# Nanobody design against an anti-sigma-factor antagonist

The target was an anti-sigma-factor antagonist from Sediminispirochaeta.

Target sequence: MERGRYFVAEREGITFIRMVGNLKYTGSSGFDMFLDDFLSQEYRDVVVDLSDAVFIDSTNLGLLARIAERSRRMGKPPVTLISPHNDINRILRSVRFDRIFHIVSSLDTPESLEELEVGGSHTASQQNDNLNMILRAHKALINLDDANRHEFQDVVDLLEQHQQKQNG

Starting nanobody, numbered sequentially along the chain: QVQLVESGGGLVQPGGRLRLSCAASGFSLSGSRVQWYRQSPGTERELVAAIIVAVGLTDYGDSVKGRFTISRDNAKTTVYLEMNSLKPEDTATYYCSAWDSSRRYWGRGTQVTVSS

Modelled complex:
Amino acid sequence: MERGRYFVAEREGITFIRMVGNLKYTGSSGFDMFLDDFLSQEYRDVVVDLSDAVFIDSTNLGLLARIAERSRRMGKPPVTLISPHNDINRILRSVRFDRIFHIVSSLDTPESLEELEVGGSHTASQQNDNLNMILRAHKALINLDDANRHEFQDVVDLLEQHQQKQNG
Amino acid sequence: QVQLVESGGGLVQPGGRLRLSCAASGFSLSGSRVQWYRQSPGTERELVAAIIVAVGLTDYGDSVKGRFTISRDNAKTTVYLEMNSLKPEDTATYYCSAWDSSRRYWGRGTQVTVSS
């Protein structure tokens, strides 16, 4: 099963993110680190290309939710998701992303962009970092649309309980 | 002063065509997402078309696909909406919208009327 990969390009203050393959939390720590840095800086707009995504788990949906939360808070345009496949779009609708994101099936792109893979070099993934990433991602899903609380609040409660025992 | 100015609206017969322009002053469109919206009295604003100017990425509302084309000039200072095969249902005030870094701007709108 192909591991998820993430590619980034930038032009004129617009960040383009391409997410490829099976997007699961086990392969997302490098992208999460990229987002921590990226979301702390000024940006004008974000486009996420899901055309080559085969699957996307709730953690990766939550990473997208973190981008949307920041964009909304800073008065940026709604994040654009390029998503041509029905299977992925059903997942996106299940977490109300059709209400938050500008979802399009394809865009004509007359100019190529120089992409750089993020998280492609080996970085040690620690279990505590993964749990914190998962927790923040699921909180972001709930924060974007309160209707998601019924689906994800139990996961958040469990992970917070686990963190409290680790600190205790 | 930061402004968006629409132009090119008017009265046209069904099946006709119009070209709308959106020009910015006080900021650059080159890094903007520019959108055309329209609104008829008693309705909410409807997204018609969008372009990410830096790369020419476009999108369209379902009701106008195949009939309308959004584009930009080579200097990336003006965005256009080419409206073909106009229908009475396209009658509305058309608004241009663009983001400048931290704020969204709207033009005052231009009226398009499609009538016999």

All structures and binding outcomes here were computed rather than measured, with each outcome judged from a predicted interface.

## 1. Arg33 to Gln

The starting nanobody served as the first reference, and the first change was Arg33 to Gln in its CDR1. The arginine formed a salt bridge with target Asp45, lay against Pro77, and hydrogen-bonded to Thr80 and the backbone of Pro78.

Carrying Gln33, the nanobody was predicted to be a much weaker binder than the reference. It could not be placed reliably on the target. Glutamine can donate hydrogen bonds, but it probably lacked the reach and the charged, branched tip that let arginine serve several partners at once.

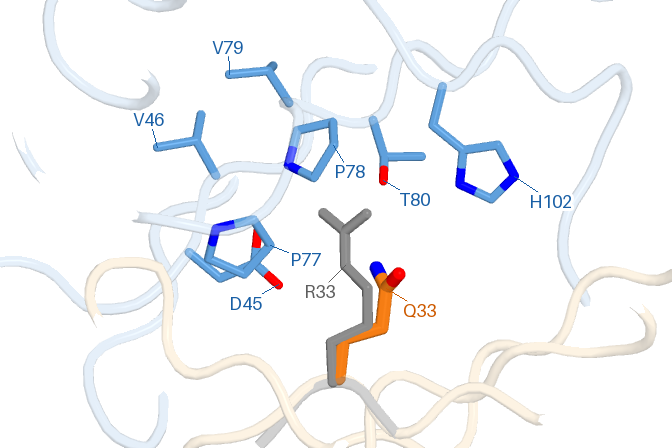
Arg33 to Gln, overlaid on the reference pose, with the old side chain gray, the new one orange and target residues including Asp45, Pro77, Pro78 and Thr80 blue. Only one of the repeated predictions is pictured each time, with dashes for its possible hydrogen bonds; only those that persist from model to model count as bonds in the text.

## 2. Ala54 to Ile

In the binder's CDR2, Ala54 was changed to Ile. The alanine's methyl group rested against target Arg11 and Glu12.

Predicted engagement of the target fell sharply, and no dependable binding orientation emerged. An alanine already in contact may have little room to grow, so the branched isoleucine plausibly crowded these charged neighbors.

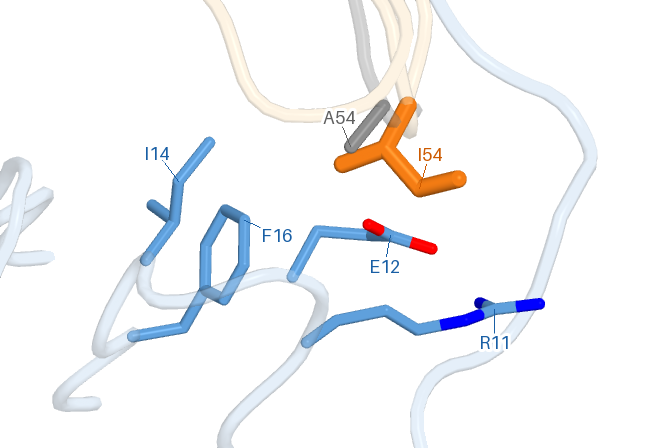
Ala54 to Ile, with target Arg11, Glu12, Ile14 and Phe16.

## 3. Ile52 to Val

Binder Ile52, also in CDR2, became Val. The isoleucine made only light contact with target Ile14 and Val47.

In short, the prediction was much worse, with the position of the nanobody left uncertain. Valine is only one carbon smaller, and such light contacts did not readily explain the loss. The full isoleucine side chain may have been needed to reach this hydrophobic patch or to support the loop.

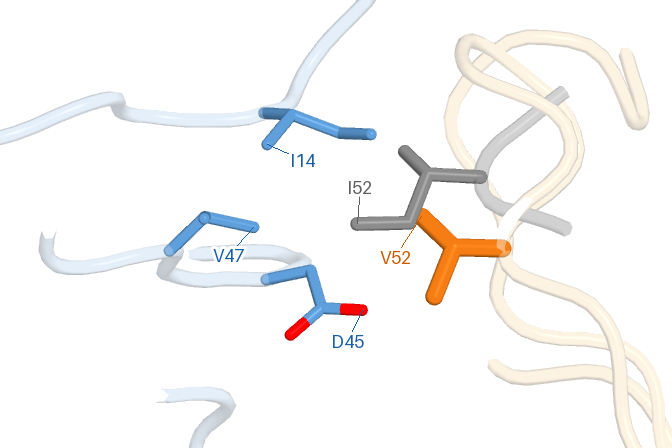
Ile52 to Val, with target Ile14, Asp45 and Val47.

## 4. Arg33 to His

This variant changed binder Arg33 to His. The arginine linked target Asp45, Pro77, Pro78 and Thr80 through charge, packing and hydrogen bonds.

With His33, the nanobody was expected to bind far more weakly than the reference, and its modelled placement was unreliable. Histidine is shorter, more rigid and mostly uncharged at neutral pH. Like glutamine, it probably could not span the arginine's partners.

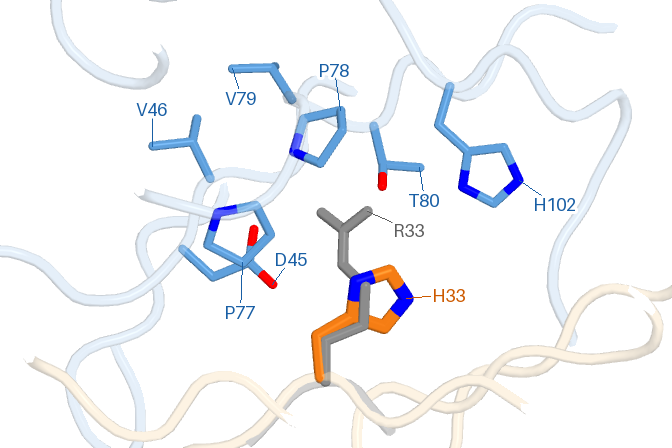
Arg33 to His, overlaid on the reference pose, with target Asp45, Pro77, Pro78 and Thr80.

## 5. Trp99 to Ile

In the binder's CDR3, Trp99 was changed to Ile. Its indole ring lay across the target loop formed by Lys76, Pro77 and Pro78.

Computed engagement waned greatly, and the variant had no well-defined seat on the target. Proline rings and the hydrocarbon part of lysine pair well with a broad aromatic face. Isoleucine kept the hydrophobicity but presumably covered too little of the loop.

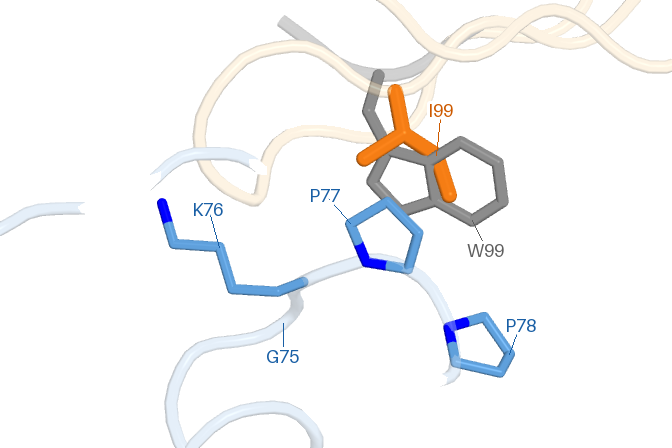
Trp99 to Ile, overlaid on the reference pose, with target Gly75, Lys76, Pro77 and Pro78.

## 6. Trp99 to Phe

Binder Trp99 was next changed to Phe, putting a single ring in place of the fused pair that covered target Lys76, Pro77 and Pro78.

The computed verdict was far worse, with no trustworthy arrangement of the complex. Aromatic character alone was therefore insufficient. Taken with the isoleucine variant, this suggested that the size and shape of the indole mattered.

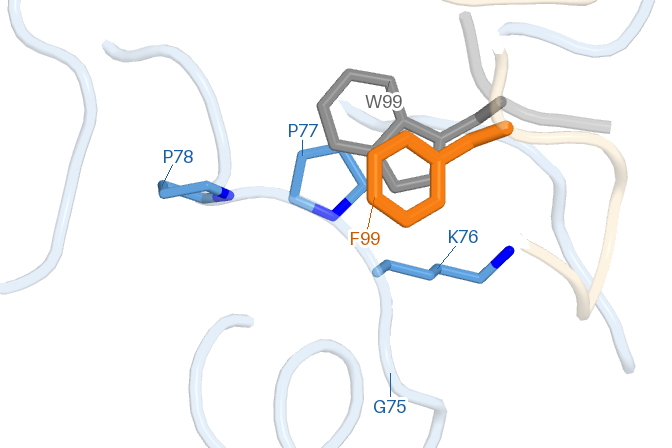
Trp99 to Phe, with target Gly75, Lys76, Pro77 and Pro78.

## 7. Thr58 to Pro

Binder Thr58 in CDR2 became Pro. The threonine brushed target Ser106, Leu107 and Asp108.

Carrying Pro58, the nanobody was a much weaker predicted binder, and its orientation was unresolved. Proline restricts the backbone and removes an amide hydrogen. It may have distorted the segment bearing binder Leu57 and Asp59, both of which contacted the target.

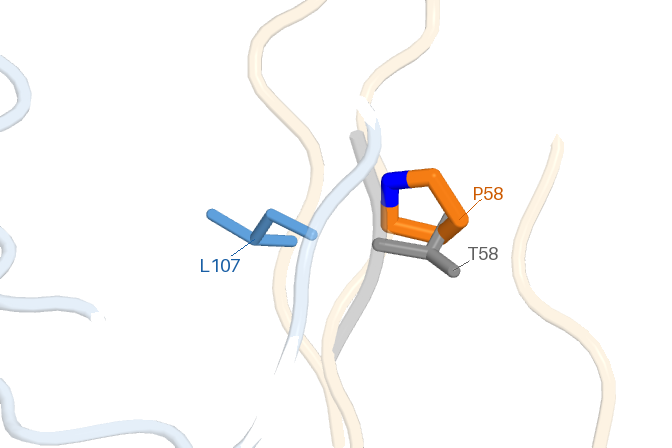
Thr58 to Pro, with target Leu107.

## 8. Leu57 to Gln

The neighboring binder residue, Leu57, was changed to Gln. The leucine nestled against target Leu107 and Thr109.

Modelled engagement dropped steeply, leaving no credible bound position. Glutamine is similar in size but ends in a polar amide. Burying that group against a leucine would cost it hydrogen bonds to water, which made the loss of hydrophobic character a likely explanation.

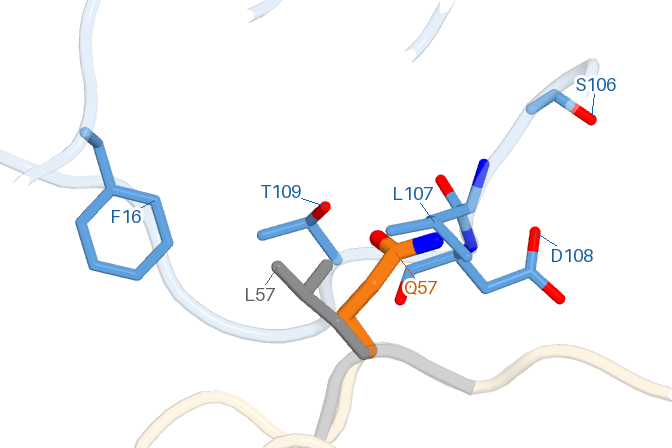
Leu57 to Gln, overlaid on the reference pose, with target Phe16, Leu107 and Thr109.

## 9. Ser102 to Gly

In CDR3, binder Ser102 became Gly. The serine grazed target Met74, Gly75 and Lys76.

Put briefly, the prediction was much worse, and the nanobody could not be positioned with confidence. Glycine removes the hydroxyl and frees the backbone. Either effect might have unsettled CDR3, although the faint original contacts did not establish a cause.

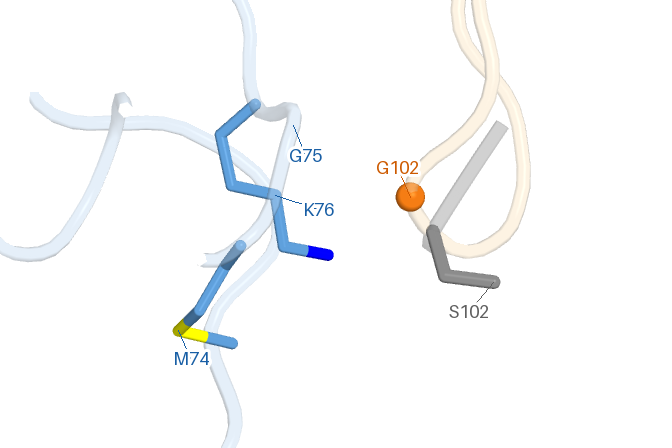
Ser102 to Gly, with target Met74, Gly75 and Lys76.

## 10. Gly31 to Gln

Binder Gly31 in CDR1 was changed to Gln. The glycine lay in glancing contact with target Glu12, Ile14 and Arg44.

With Gln31, the nanobody was expected to be a far weaker binder than the reference. No reliable complex was obtained. Glycine permits close approach and unusual backbone angles, so a long side chain may have obstructed the target or reshaped the loop.

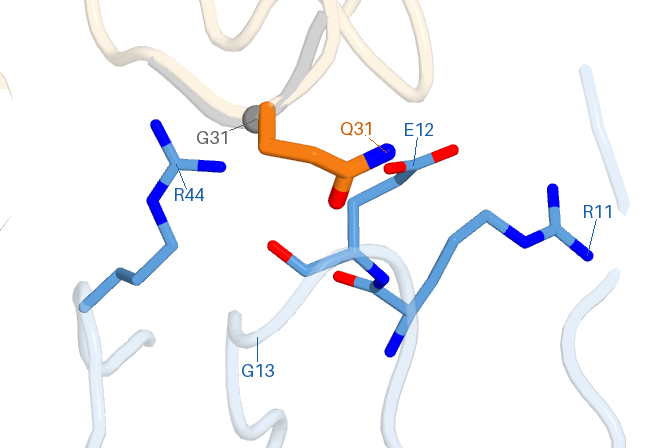
Gly31 to Gln, overlaid on the reference pose, with target Arg11, Glu12, Gly13 and Arg44.

## 11. Arg33 to Lys

Binder Arg33 was changed to Lys, keeping the positive charge. The arginine paired with target Asp45 while also contacting Pro77, Pro78 and Thr80.

Predicted engagement fell heavily, and the binding orientation was uncertain. Charge alone did not suffice. The results for Gln, His and Lys together pointed to arginine's flat guanidinium group, which can hold a carboxylate while donating hydrogen bonds in other directions.

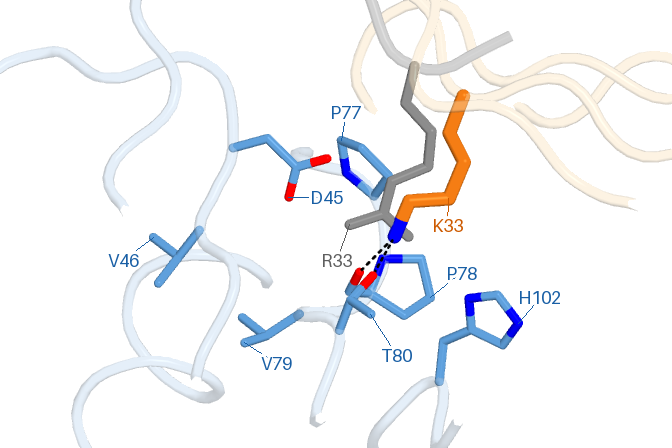
Arg33 to Lys, with target Asp45, Pro77, Pro78 and Thr80.

## 12. Ser28 to Asp

Binder Ser28 in CDR1 became Asp. The serine had only a marginal contact with target Arg44.

The predicted result was, simply, far worse, with no settled placement on the target. An acid near an arginine might seem favorable, but opposite charges need suitable geometry to pair. The contacts did not explain this loss.

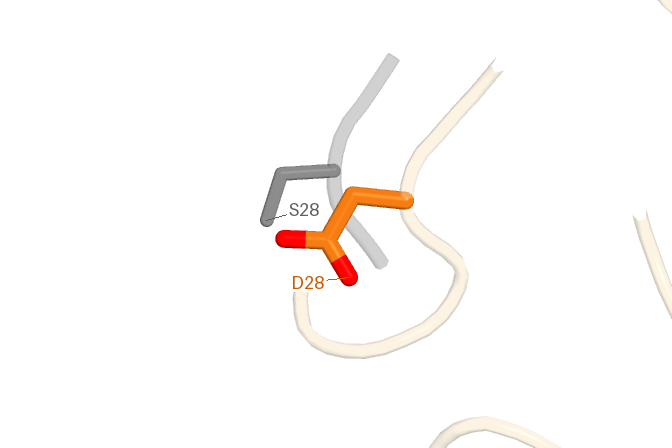
Ser28 to Asp, with no target residue close enough to be drawn.

## 13. Val55 to Ile

In CDR2, binder Val55 was changed to Ile. The valine sat against the ring of target Phe16.

Carrying Ile55, the nanobody was predicted to be a stronger binder, and this variant became the reference. The isoleucine made light contact with target Phe16, Pro110, Glu111 and Leu113. Elsewhere, binder Ile52 settled against target Ile14, binder Leu57 met target Val47, and binder Ser101 gained a hydrogen bond to target Lys76. The extra carbon may have suited this largely hydrophobic patch and adjusted how the whole nanobody sat.

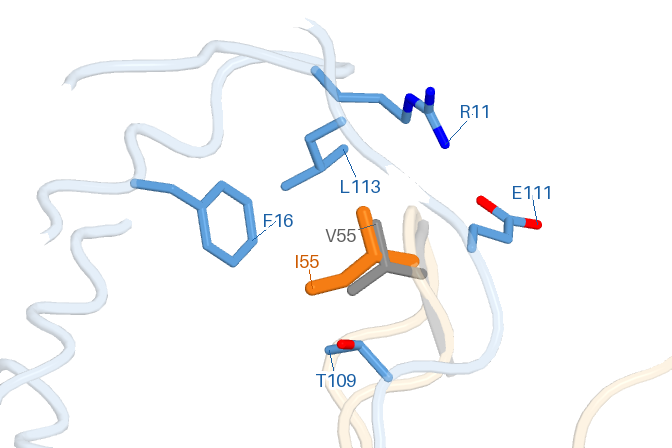
Val55 to Ile, with target Arg11, Phe16, Thr109, Glu111 and Leu113.

## 14. Asp59 to Leu

On the reference now carrying Ile55, Asp59 in CDR2 was changed to Leu. The aspartate hydrogen-bonded to target His102 and lay against target Val104.

Computed engagement declined sharply, and the variant could not be placed dependably. Leucine resembles aspartate in shape and might have suited the valine, but its side chain cannot hydrogen-bond. The polar link to the histidine was probably worth more than added hydrophobic surface.

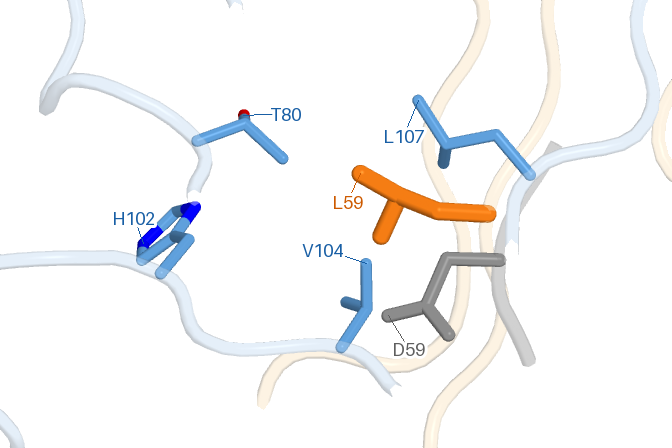
Asp59 to Leu, with target Thr80, His102, Val104 and Leu107.

## 15. Gly56 to Asp

Binder Gly56 in CDR2 became Asp. The glycine skimmed target Asp108.

Summed up, the prediction was much worse. The new aspartate found no consistent partner on the target, and the hydrogen bond from binder Ser101 to target Lys76 disappeared. The change may have brought a negative charge too near the target's acidic Asp108 and Glu111, or strained a turn that needed glycine.

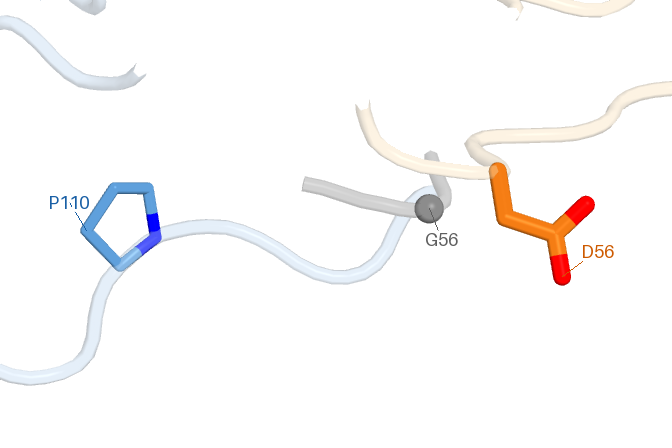
Gly56 to Asp, with target Pro110.

## 16. Ile52 to Glu

Binder Ile52 was changed to Glu. In the current reference, the isoleucine rested against target Ile14.

With Glu52, the nanobody was a far weaker predicted binder and had no reliable orientation. A carboxylate is a poor match for a hydrophobic patch, and target Asp45 nearby could have repelled it. Since valine had also fared badly, the position appeared to need both the nonpolar character and the size of isoleucine.

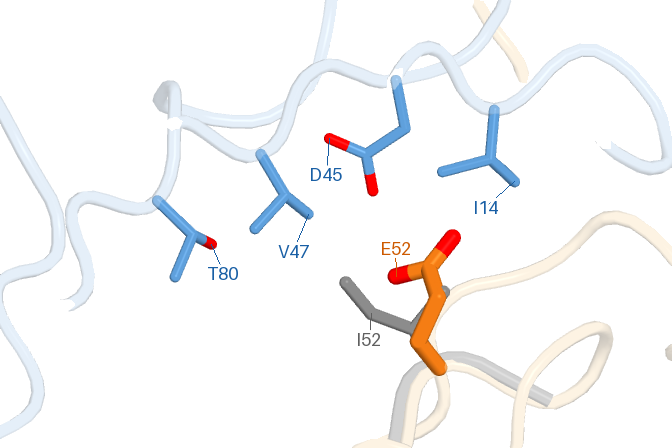
Ile52 to Glu, overlaid on the reference pose, with target Ile14, Asp45, Val47 and Thr80.

## 17. Arg104 to Gln

In the binder's CDR3, Arg104 was changed to Gln. The arginine had no persistent contact with the target.

Predicted engagement intensified, and this variant, carrying both Ile55 and Gln104, became the reference. The glutamine made no lasting contact either. Binder Ser30 came to rest against target Glu12, while the packing of binder Ile52 on target Ile14 and of binder Leu57 on target Val47 was lost.

Direct contacts did not explain the gain. Removing a positive charge might have altered the shape of CDR3 or eased its approach to target Arg44 and Lys76.

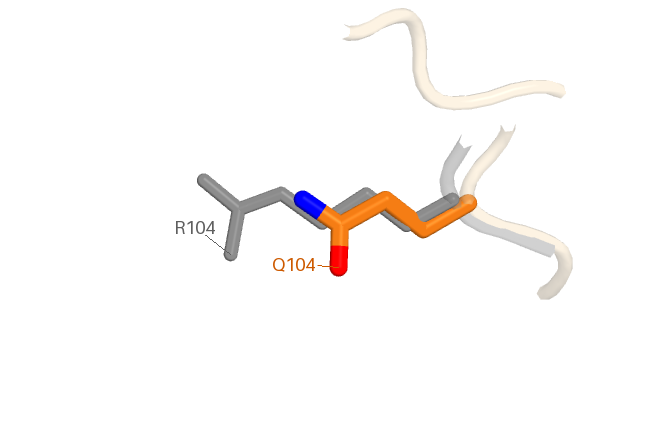
Arg104 to Gln, with no target residue close enough to be drawn.

## 18. Ser101 to Gly

Binder Ser101 in CDR3 became Gly. The serine hydrogen-bonded to target Lys76.

In a word, the predicted effect was neutral, so the reference was kept. The glycine made only faint contact with target Arg44, Lys76 and Pro77. The serine's hydrogen bond apparently contributed little, perhaps because water or a neighboring residue could satisfy the lysine instead.

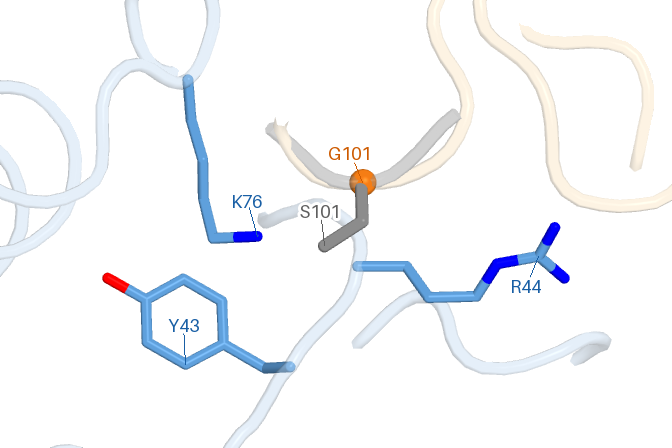
Ser101 to Gly, with target Tyr43, Arg44 and Lys76.

## The final design and what the target favored

The best design carried Val55 to Ile and Arg104 to Gln. It had a confidently modelled interface and was predicted to bind much more strongly than the starting nanobody.

Final sequence: QVQLVESGGGLVQPGGRLRLSCAASGFSLSGSRVQWYRQSPGTERELVAAIIVAIGLTDYGDSVKGRFTISRDNAKTTVYLEMNSLKPEDTATYYCSAWDSSRQYWGRGTQVTVSS

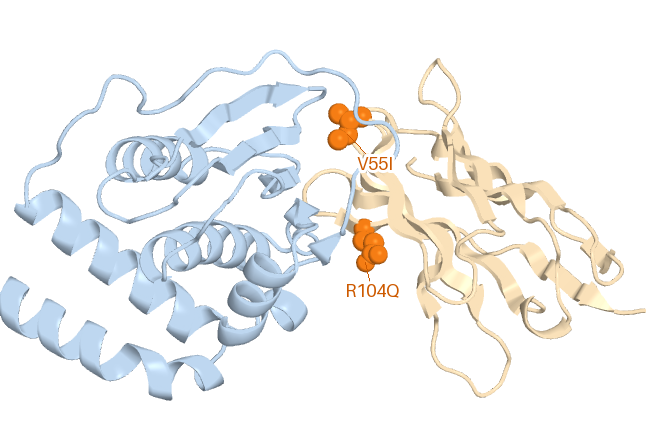
The final complex, with the target pale blue, the binder pale orange and the changed side chains, Ile55 and Gln104, as orange spheres.

The predictions favored keeping binder Arg33 for its network with target Asp45, Pro77, Pro78 and Thr80, and binder Trp99 for its broad face against target Lys76 and Pro77. Even the similar residues Lys and Phe were poor substitutes.

In CDR2, they favored well-fitted nonpolar side chains: Ile52 near target Ile14, a small Ala54 against Arg11 and Glu12, Ile55 against Phe16 and Leu113, and Leu57 against Ile82 and Leu107. Beside these, binder Asp59 supplied a hydrogen bond to target His102 that leucine could not replace.

In CDR3, the predictions preferred Gln to Arg at binder position 104 and accepted Ser or Gly at 101. They favored retaining binder Ser102, which in the final model hydrogen-bonded to target Lys76 and the backbone of Met74. Binder Ser30 hydrogen-bonded to target Glu12, and salt bridges joined binder Arg72 to target Glu111 and binder Asp100 to target Arg44, but those binder positions were never varied.

The changes to avoid, on these predictions, were adding bulk at binder positions 31 and 54, trimming positions 52, 99 and 102, and placing acids at 28, 52 and 56. A polar amide at 57 and proline at 58 were also disfavored, and light contact with the target was no assurance that a residue could be changed safely.